Side-chain edits to a nanobody against a bacterial bAvd-like domain-containing protein

Target, a bAvd-like domain-containing protein: MNDLDIPIFKKTYELYKTFYAIRQTVPKQDRYALWQKCENMLLDIMEHIMIGGQVPKQQKLPFLEKASTEINMFRIFVRLAKDIKAIDTKKYILLQEHIDEIGRMLGGWIKSIKDGR

Starting nanobody (VHH): QVQLVESGGGLVQTGDSLRLSCAASGRTLSTYTMGWFRQAPGKERELVAAIFARSGATYYADFAKGRFTISRDNAKNMLYLRMSSLKPEDTAVYYCAAMGPFLNVLKEEEYDYWGQGTQVTVSS

Folding the sequences together gives this model.
């Protein structure tokens, strides 16, 4: 099984690429503080989703629930970045569309595991 | 360039506890996903437990869950495997291994750095 081919991980990888490309437009004062914090959160989300893809079904849930909590925190921090004008509305909407899609996929995955117990 | 050296192996009785240590040098362990593997005579090497680079999340093989605990001490640059309720089936050479983040923890070939191994023998 190729863990990097799972749809949700591919979507999370695309979110990271979009997020990373925005870095150049973030004001210097926010780039190494808020934006760096956001990047670290996103990398943690990617790791937990990847682990969820690798481990056996009976061990997936704790990692997926951790990723779910983290994506919700990431959503809040991206909103904060818009509110303090570290990113503009166009970039905010783009990021939130990715976040929403991943959140729905993650929620569906968690529900599937809980229902198939 | 990471060097890994295991210690703490030995001969123990069924039901005993044992703590394996892995000392790292060259680079800090906090940047690597770390694993403990074991190889019993005549068997393929298998993952026992792993601790992930970024989150510090842990994974355990089914046979280890509830009996073994992986941990690390970043200040000492040490990785540990505490093994309790040991059984003769746990007899093996135990290896410490390291890989970069975002790779497949279950694939032995993705671990770049390996220790020499430490023998654990559990008698009846």
């Amino acid at each position: 099984m190729n863990d990097l081919d799972i749809p949700i991980f591919k979507k999370t990888y695309e979110l990271y690429k979009t997020f990373y490309a925005i870095r150049q437009t973030v004001p210097k004062q926010d780039r190494y503080a808020l934006w760096q914090k956001c990047e670290n959160m996103l990398l943690d989300i990617m790791e937990h989703i990847m682990i969820g893809g690798q481990v056996p079904k009976q061990q997936k849930l704790p990692f997926l629930e951790k990723a779910s909590t983290e994506i919700n925190m990431f959503r809040i921090f991206v909103r904060l970045a818009k509110d303090i004008k570290a990113i503009d509305t166009k970039k905010y909407i783009l990021l939130q569309e990715h976040i929403d899609e991943i959140g729905r996929m993650l929620g569906g995955w968690i529900k599937s595991i809980k229902d198939g117990r | 360039q990471v060097q890994l050296v295991e210690s703490g192996g030995g001969l123990v009785q069924t039901g005993d506890s044992l703590r394996l240590s892995c000392a790292a040098s060259g680079r800090t362990l906090s940047t690597y996903t770390m694993g403990w593997f074991r190889q019993a005579p005549g068997k393929e090497r298998e993952l026992v437990a792993a601790i992930f680079a970024r989150s510090g999340a842990t994974y355990y093989a089914d046979f280890a869950k509830g009996r073994f605990t992986i941990s690390r001490d970043n200040a000492k640059n040490m990785l540990y495997l505490r093994m309790s309720s040991l059984k003769p089936e746990d007899t093996a050479v135990y290896y410490c291994a390291a890989m970069g983040p975002f790779l497949n923890v279950l694939k032995e070939e993705e671990y770049d750095y390996w220790g020499q191994g430490t023998q654990v023998t559990v008698s009846s």

The site was largely helical, with the target's acidic D44 and E47 among its nonpolar L43, M46, M50 and I51, and its Q54 further along. The binder approached mainly through CDR2 and CDR3. Residues are numbered sequentially along each chain, without an antibody numbering scheme. All structures and binding outcomes here were computed, not measured.

Variant 1. Prediction placed F52→W + R54→I + S55→T above the starting design. In CDR2, the larger W52 kept the contact with target I51 and also reached E47. I54 gave up arginine's salt bridge to target D44 and hydrogen bond to the N40 backbone, but lay against L43, D44 and E47. T55 still hydrogen-bonded to target E47 and traded a bond to H48 for broader packing. Closer nonpolar fit may have outweighed the lost polar bonds, though no edit could be credited alone. All three were carried forward.

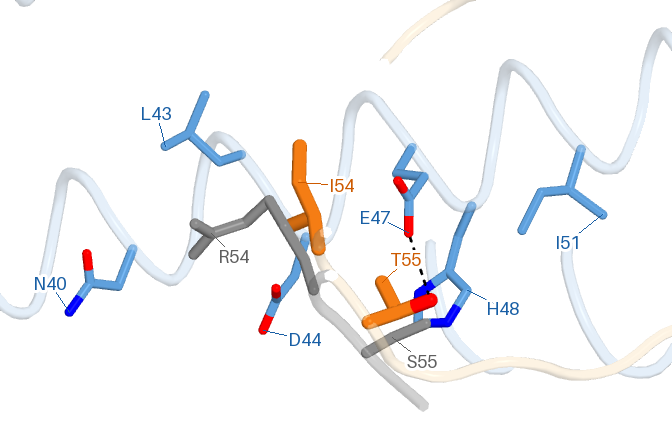
R54→I and S55→T near target N40, L43, D44, E47, H48 and I51, with old side chains gray, new ones orange and target residues blue. Each close-up shows one of several predicted models, with close polar atoms joined by dashes; the description keeps to bonds found in a majority of the models.

Variant 2. In this binder, E110→K left predicted binding about the same. Neither side chain at this CDR3 position touched the target steadily, which may be why reversing the charge mattered little. The edit was not kept.

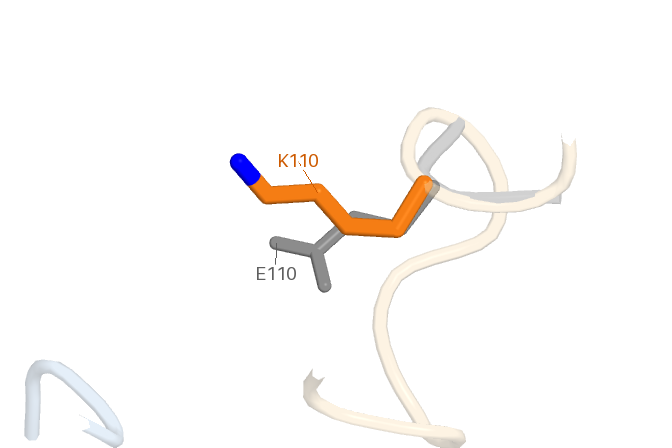
E110→K, with no target residue near enough to draw.

Variant 3. T58→P + F102→M + L106→I was computed to bind far more weakly than the best design so far, and gave no reliable pose. Binder T58 and L106 had only grazed the target, whereas F102 in CDR3 had rested on target F9, L43, M46, E47 and M50. Losing that flat ring was a plausible cause, although proline could also have distorted CDR2.

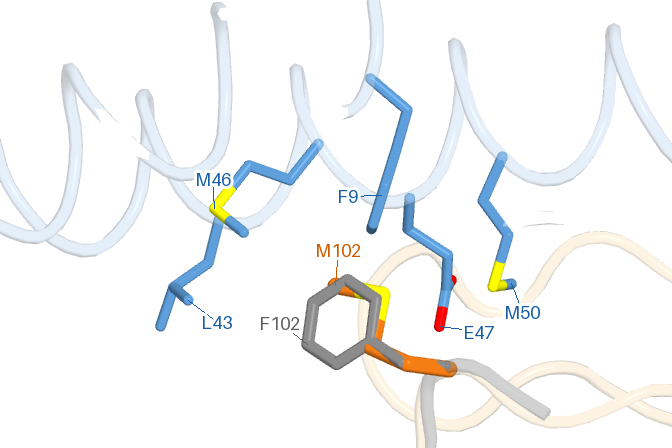
F102→M near target F9, L43, M46, E47 and M50.

Variant 4. P101→L + N104→Y was a predicted improvement on the best design so far. Binder position 101 made no steady contact before or after. N104 had touched only target Q54, while the longer, aromatic Y104 spanned D3, M50 and Q54. Binder W52 also reached target Q54, and binder V105 formed a backbone hydrogen bond to it, though F102 left target L43. The ring offered the visible explanation, but removing proline may have helped the loop settle. Both edits were kept.

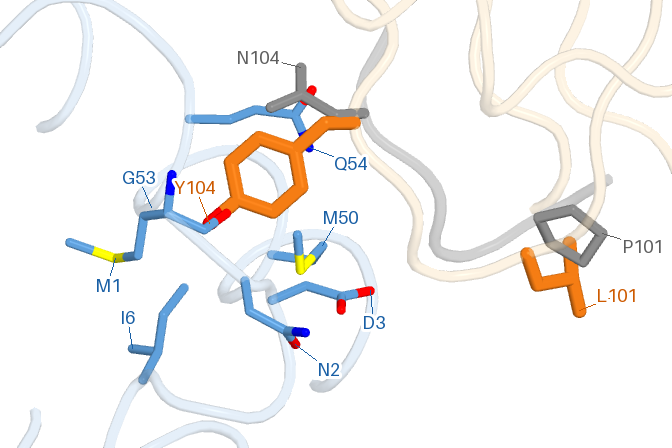
N104→Y and P101→L, with target residues including D3, M50 and Q54.

Variant 5. The predicted effect of F102→Y was much weaker binding. The tyrosine touched target E47 and M50 but lost phenylalanine's contacts with F9 and M46, and binder Y104 came away from target D3 and M50. The only chemical difference was a hydroxyl, suggesting that this greasy patch had no room or partner for a polar tip.

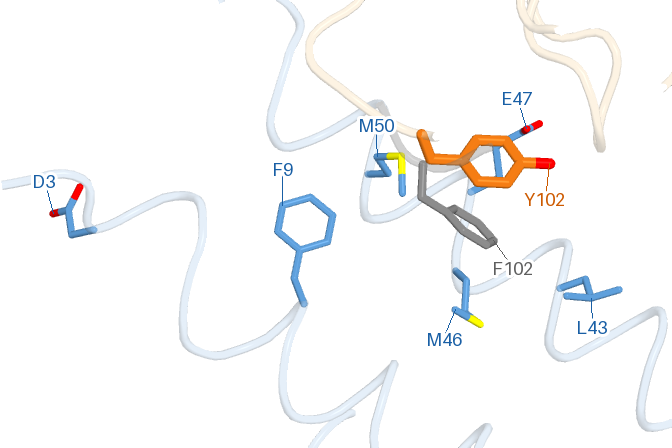
F102→Y near target D3, F9, L43, M46, E47 and M50.

Variant 6. Modelling put G56→V + V105→L far below the best design so far, with no dependable pose. Binder G56 had just brushed target E47, and V105 had bonded to target Q54 through its backbone. Valine may have strained a CDR2 turn suited to glycine, or leucine may have crowded the interface.

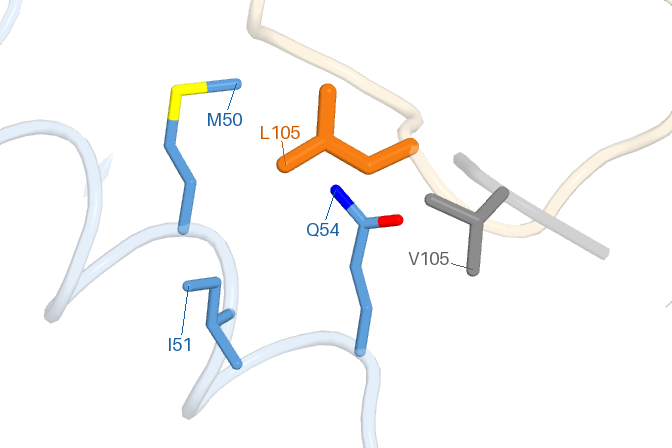
V105→L near target M50, I51 and Q54.

Variant 7. W52→R + Y104→F sharply reduced predicted binding, and the binder could not be placed with confidence. W52 had covered target E47, I51 and Q54, and Y104 had covered D3, M50 and Q54. Replacing a broad ring with a flexible, charged chain seemed the greater disruption, but the cost of removing the hydroxyl at binder position 104 remained unknown.

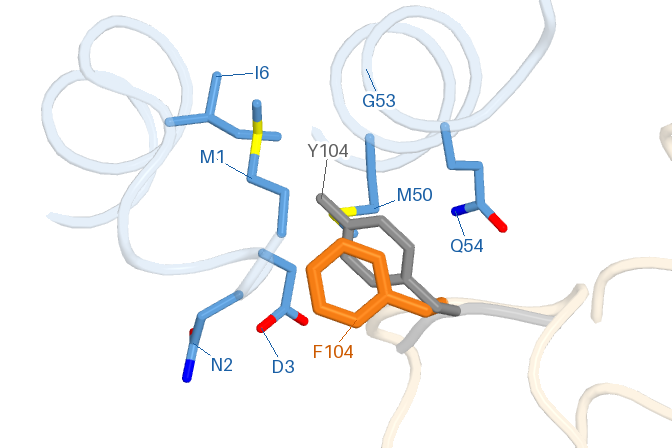
Y104→F laid onto the earlier design's pose, with target residues including D3, M50 and Q54.

Variant 8. For W52→Y + I54→R, computed binding was much weaker, and there was no trustworthy pose. These edits shrank the ring over target I51 and returned a charged side chain to the spot beside target L43 and D44. Either could have loosened the fit of CDR2 along the helix.

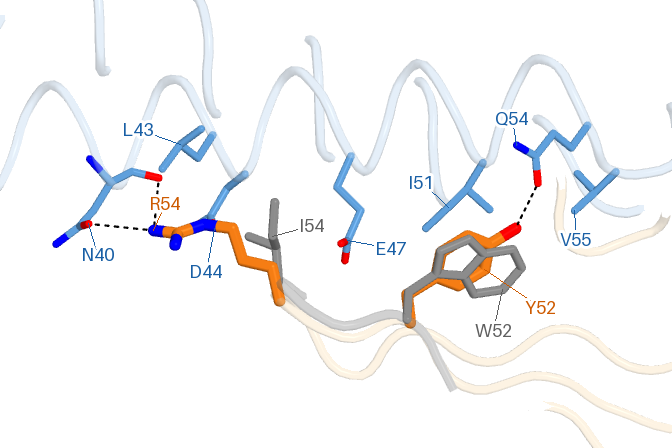
I54→R and W52→Y, with target residues including L43, D44, E47, I51 and Q54.

Variant 9. W52→M + L103→F was a large predicted step back from the best design so far. M52 still touched target E47 and I51 but no longer Q54, and binder Y104 lost target M50. F103 made the same backbone hydrogen bond to target Q54 as leucine had, with no new packing. Contacts gained elsewhere, such as binder A57 on target F63, did not compensate. Methionine may have been too slender to replace tryptophan, though it was not tested alone.

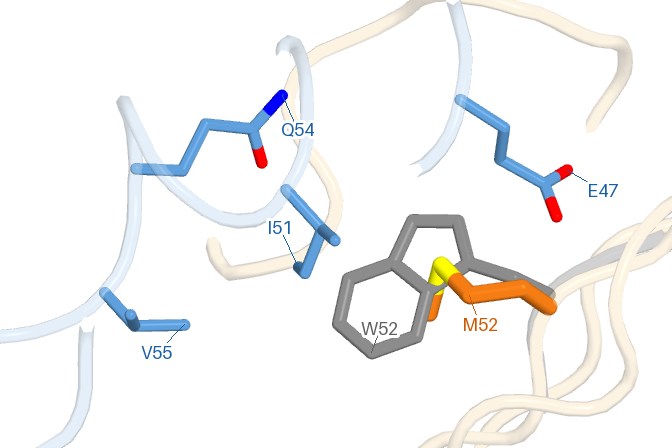
W52→M near target E47, I51, Q54 and V55.

Variant 10. The expected effect of D112→K was stronger binding. This CDR3 position had no steady target contact in either form, so contacts did not explain the gain. Added positive charge might have suited an acidic site, but the same charge reversal at binder position 110 had made little difference. The edit joined the best design so far.

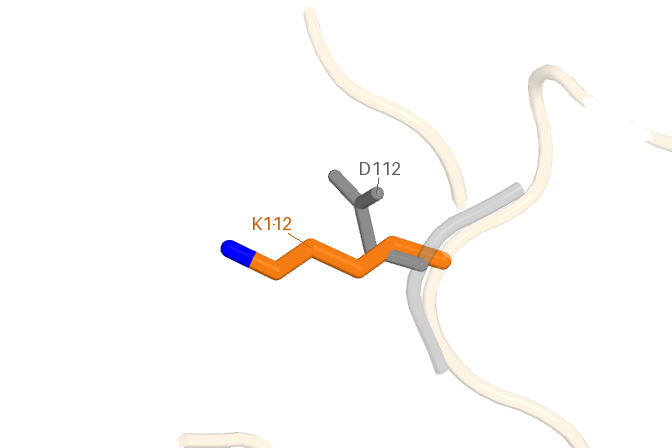
D112→K, with no target residue within drawing range.

Variant 11. Prediction ranked I54→R + Y104→T far below the best design so far. Binder R54 recovered its salt bridge to target D44 and hydrogen bond to the N40 backbone, but stopped packing against E47. Y104, by then lying on target L4, M50 and Q54, gave way to a threonine that hydrogen-bonded to D3 and packed only on Q54. The new polar bonds apparently could not repay the lost packing, perhaps because water competes for such bonds on an exposed surface.

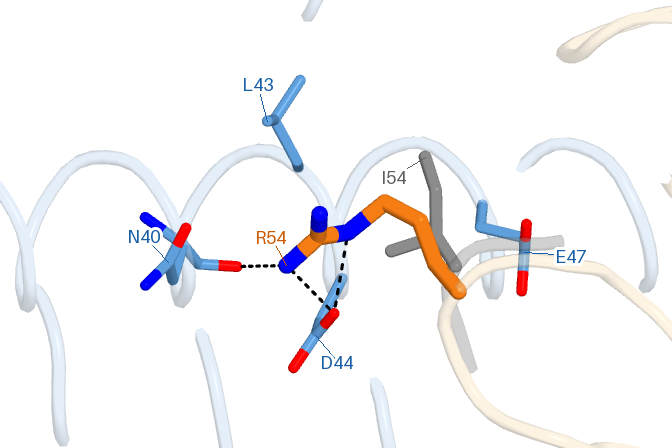
I54→R near target N40, L43, D44 and E47.

Variant 12. In this binder, T28→P made no appreciable difference to predicted binding. The CDR1 position lacked steady target contact with either residue, and the loop seemed to tolerate proline. The edit was left behind.

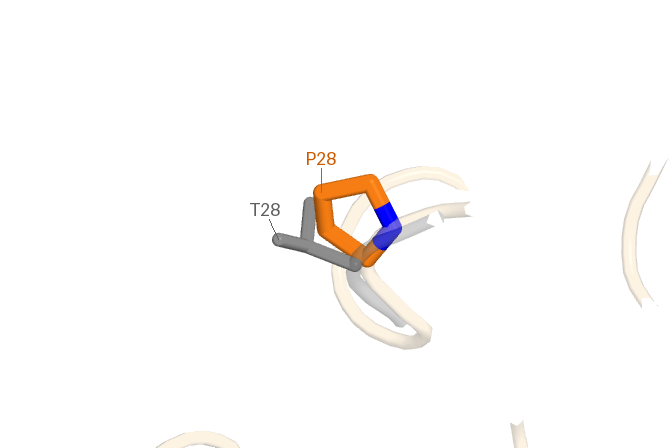
T28→P, with no target residue close enough to show.

Variant 13. T33→S + I54→T was computed to bind far less tightly, and no convincing pose emerged. Binder T33, in CDR1, had only skimmed target E47, whereas I54 had packed along L43, D44 and E47. Threonine is branched like isoleucine but shorter and polar, so it probably covered that stretch poorly, though serine may have shared the blame.

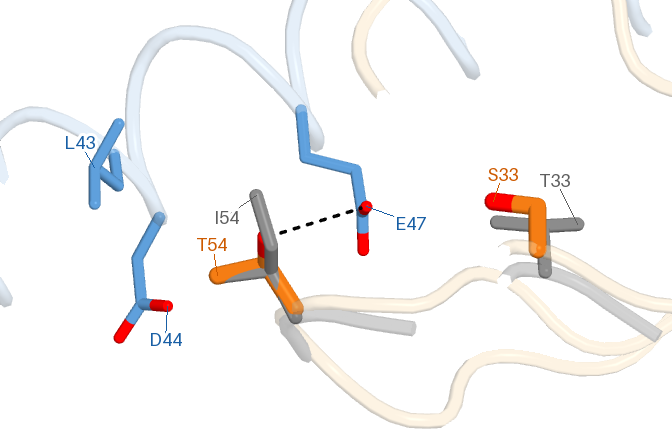
I54→T and T33→S near target L43, D44 and E47.

Variant 14. Y104→L was a predicted regression from the best design so far. Leucine kept the contact with target Q54 but not those with L4 and M50, and binder F102 also lost target M50. This single edit suggested that nonpolar character was not enough here, and that tyrosine's reach and flat face mattered.

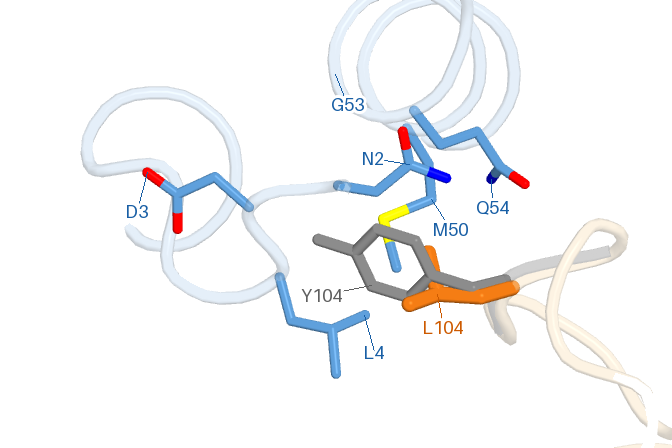
Y104→L, with target residues including L4, M50 and Q54.

Variant 15. The expected result of Y59→N + F102→I was far weaker binding, and the pose was uncertain. Both edits removed a ring: binder Y59 had leaned on target V55, and F102 on target F9, M46, E47 and M50. A compact, branched isoleucine may have been unable to span that patch, but the two losses could not be separated.

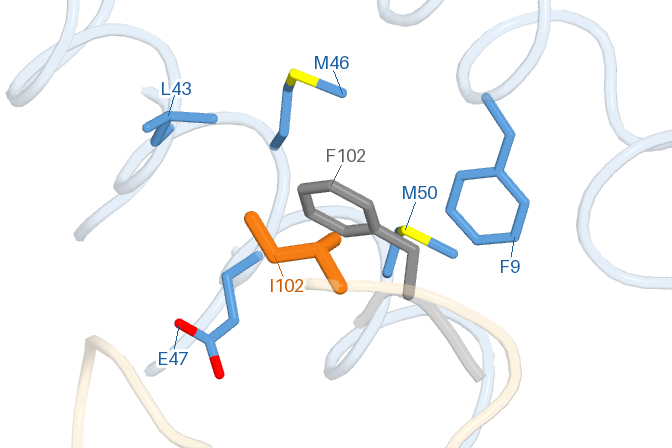
F102→I near target F9, L43, M46, E47 and M50.

Variant 16. Modelling placed T55→A + Y59→F well below the best design so far. Binder A55 kept the backbone hydrogen bond to target E47 and the contact with H48, but lost the side-chain bond to E47 and the packing on D44 and E47. F59 touched target V55 just as tyrosine had. The contacts therefore pointed to the loss of threonine, whose hydroxyl suits a carboxylate, as the likelier cause.

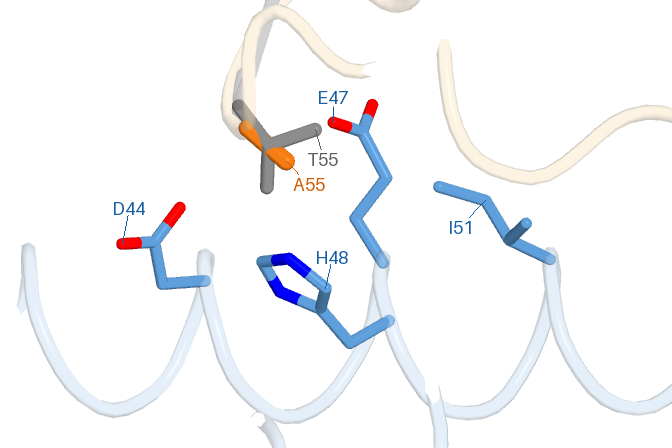
T55→A near target D44, E47, H48 and I51.

Variant 17. G56→D + F102→Y + L103→Y greatly reduced predicted binding. Binder D56 hardly touched target E47, like the glycine before it, but brought a negative charge near that acid. Y103 simply kept the backbone bond to target Q54. Y102 held only target M50, losing F9, M46 and E47, and binder Y104 slipped off M50. This echoed variant 5, so the hydroxyl at position 102 may have explained much of the drop.

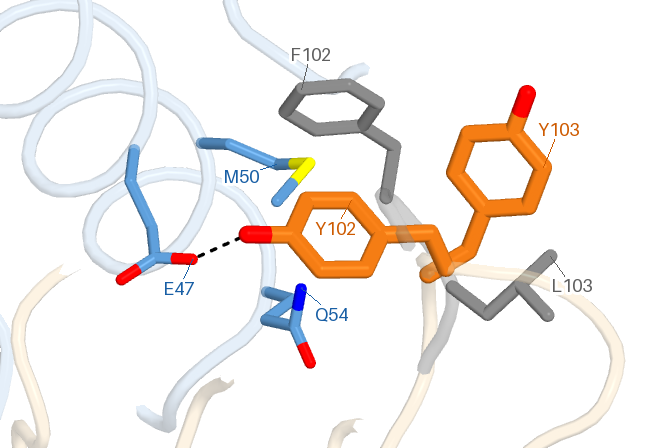
F102→Y and L103→Y near target E47, M50 and Q54, with the old binder laid onto the new pose.

Variant 18. For G56→P, computed binding to the target was weaker. Glycine's faint contact with target E47 disappeared, and binder Y59 lost target V55. Since glycine had contributed so little surface, the cost probably came from proline restricting the CDR2 backbone. The edit was not kept.

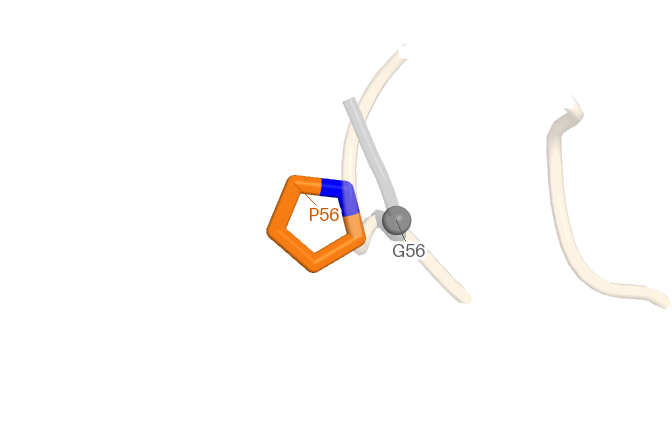
G56→P, with no target residue near enough to draw.

The best design overall carried F52→W + R54→I + S55→T + P101→L + N104→Y + D112→K, from variants 1, 4 and 10. It was predicted to bind far better than the starting nanobody, with a confidently modelled interface.

Final design: QVQLVESGGGLVQTGDSLRLSCAASGRTLSTYTMGWFRQAPGKERELVAAIWAITGATYYADFAKGRFTISRDNAKNMLYLRMSSLKPEDTAVYYCAAMGLFLYVLKEEEYKYWGQGTQVTVSS

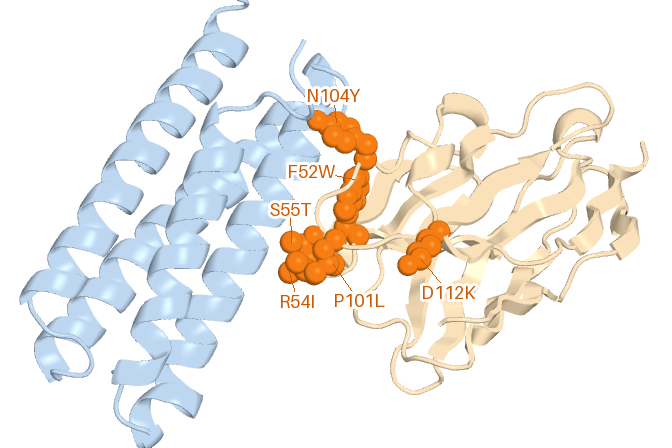
The whole final complex, with the target pale blue, the binder pale orange and side chains that differ from the start as orange spheres.

Against this target, the predictions favored close packing along the helix, secured by hydrogen bonds to its E47 and Q54. In CDR2, that meant a broad ring, W52, over target E47, I51 and Q54; a branched nonpolar I54 along target L43, D44 and E47; and a small hydroxyl-bearing T55 bonded to target E47. Binder G56 was best left flexible, and Y59 supplied a ring against target V55. Apart from glycine, these preferences rested on combined edits.

In CDR3, single edits gave firmer evidence. The predictions favored phenylalanine over tyrosine at position 102, on target F9, M46, E47 and M50, and tyrosine over leucine at 104, across target L4, M50 and Q54. Binder L103 and V105 held target Q54 through their backbones, and variants that enlarged them fared poorly. Lysine at binder position 112 helped without an evident contact. The changes to avoid, by these predictions, were a polar tip at binder position 102, smaller side chains in place of the interface rings, replacement of G56, and trading packed surface for a salt bridge or an exposed hydrogen bond.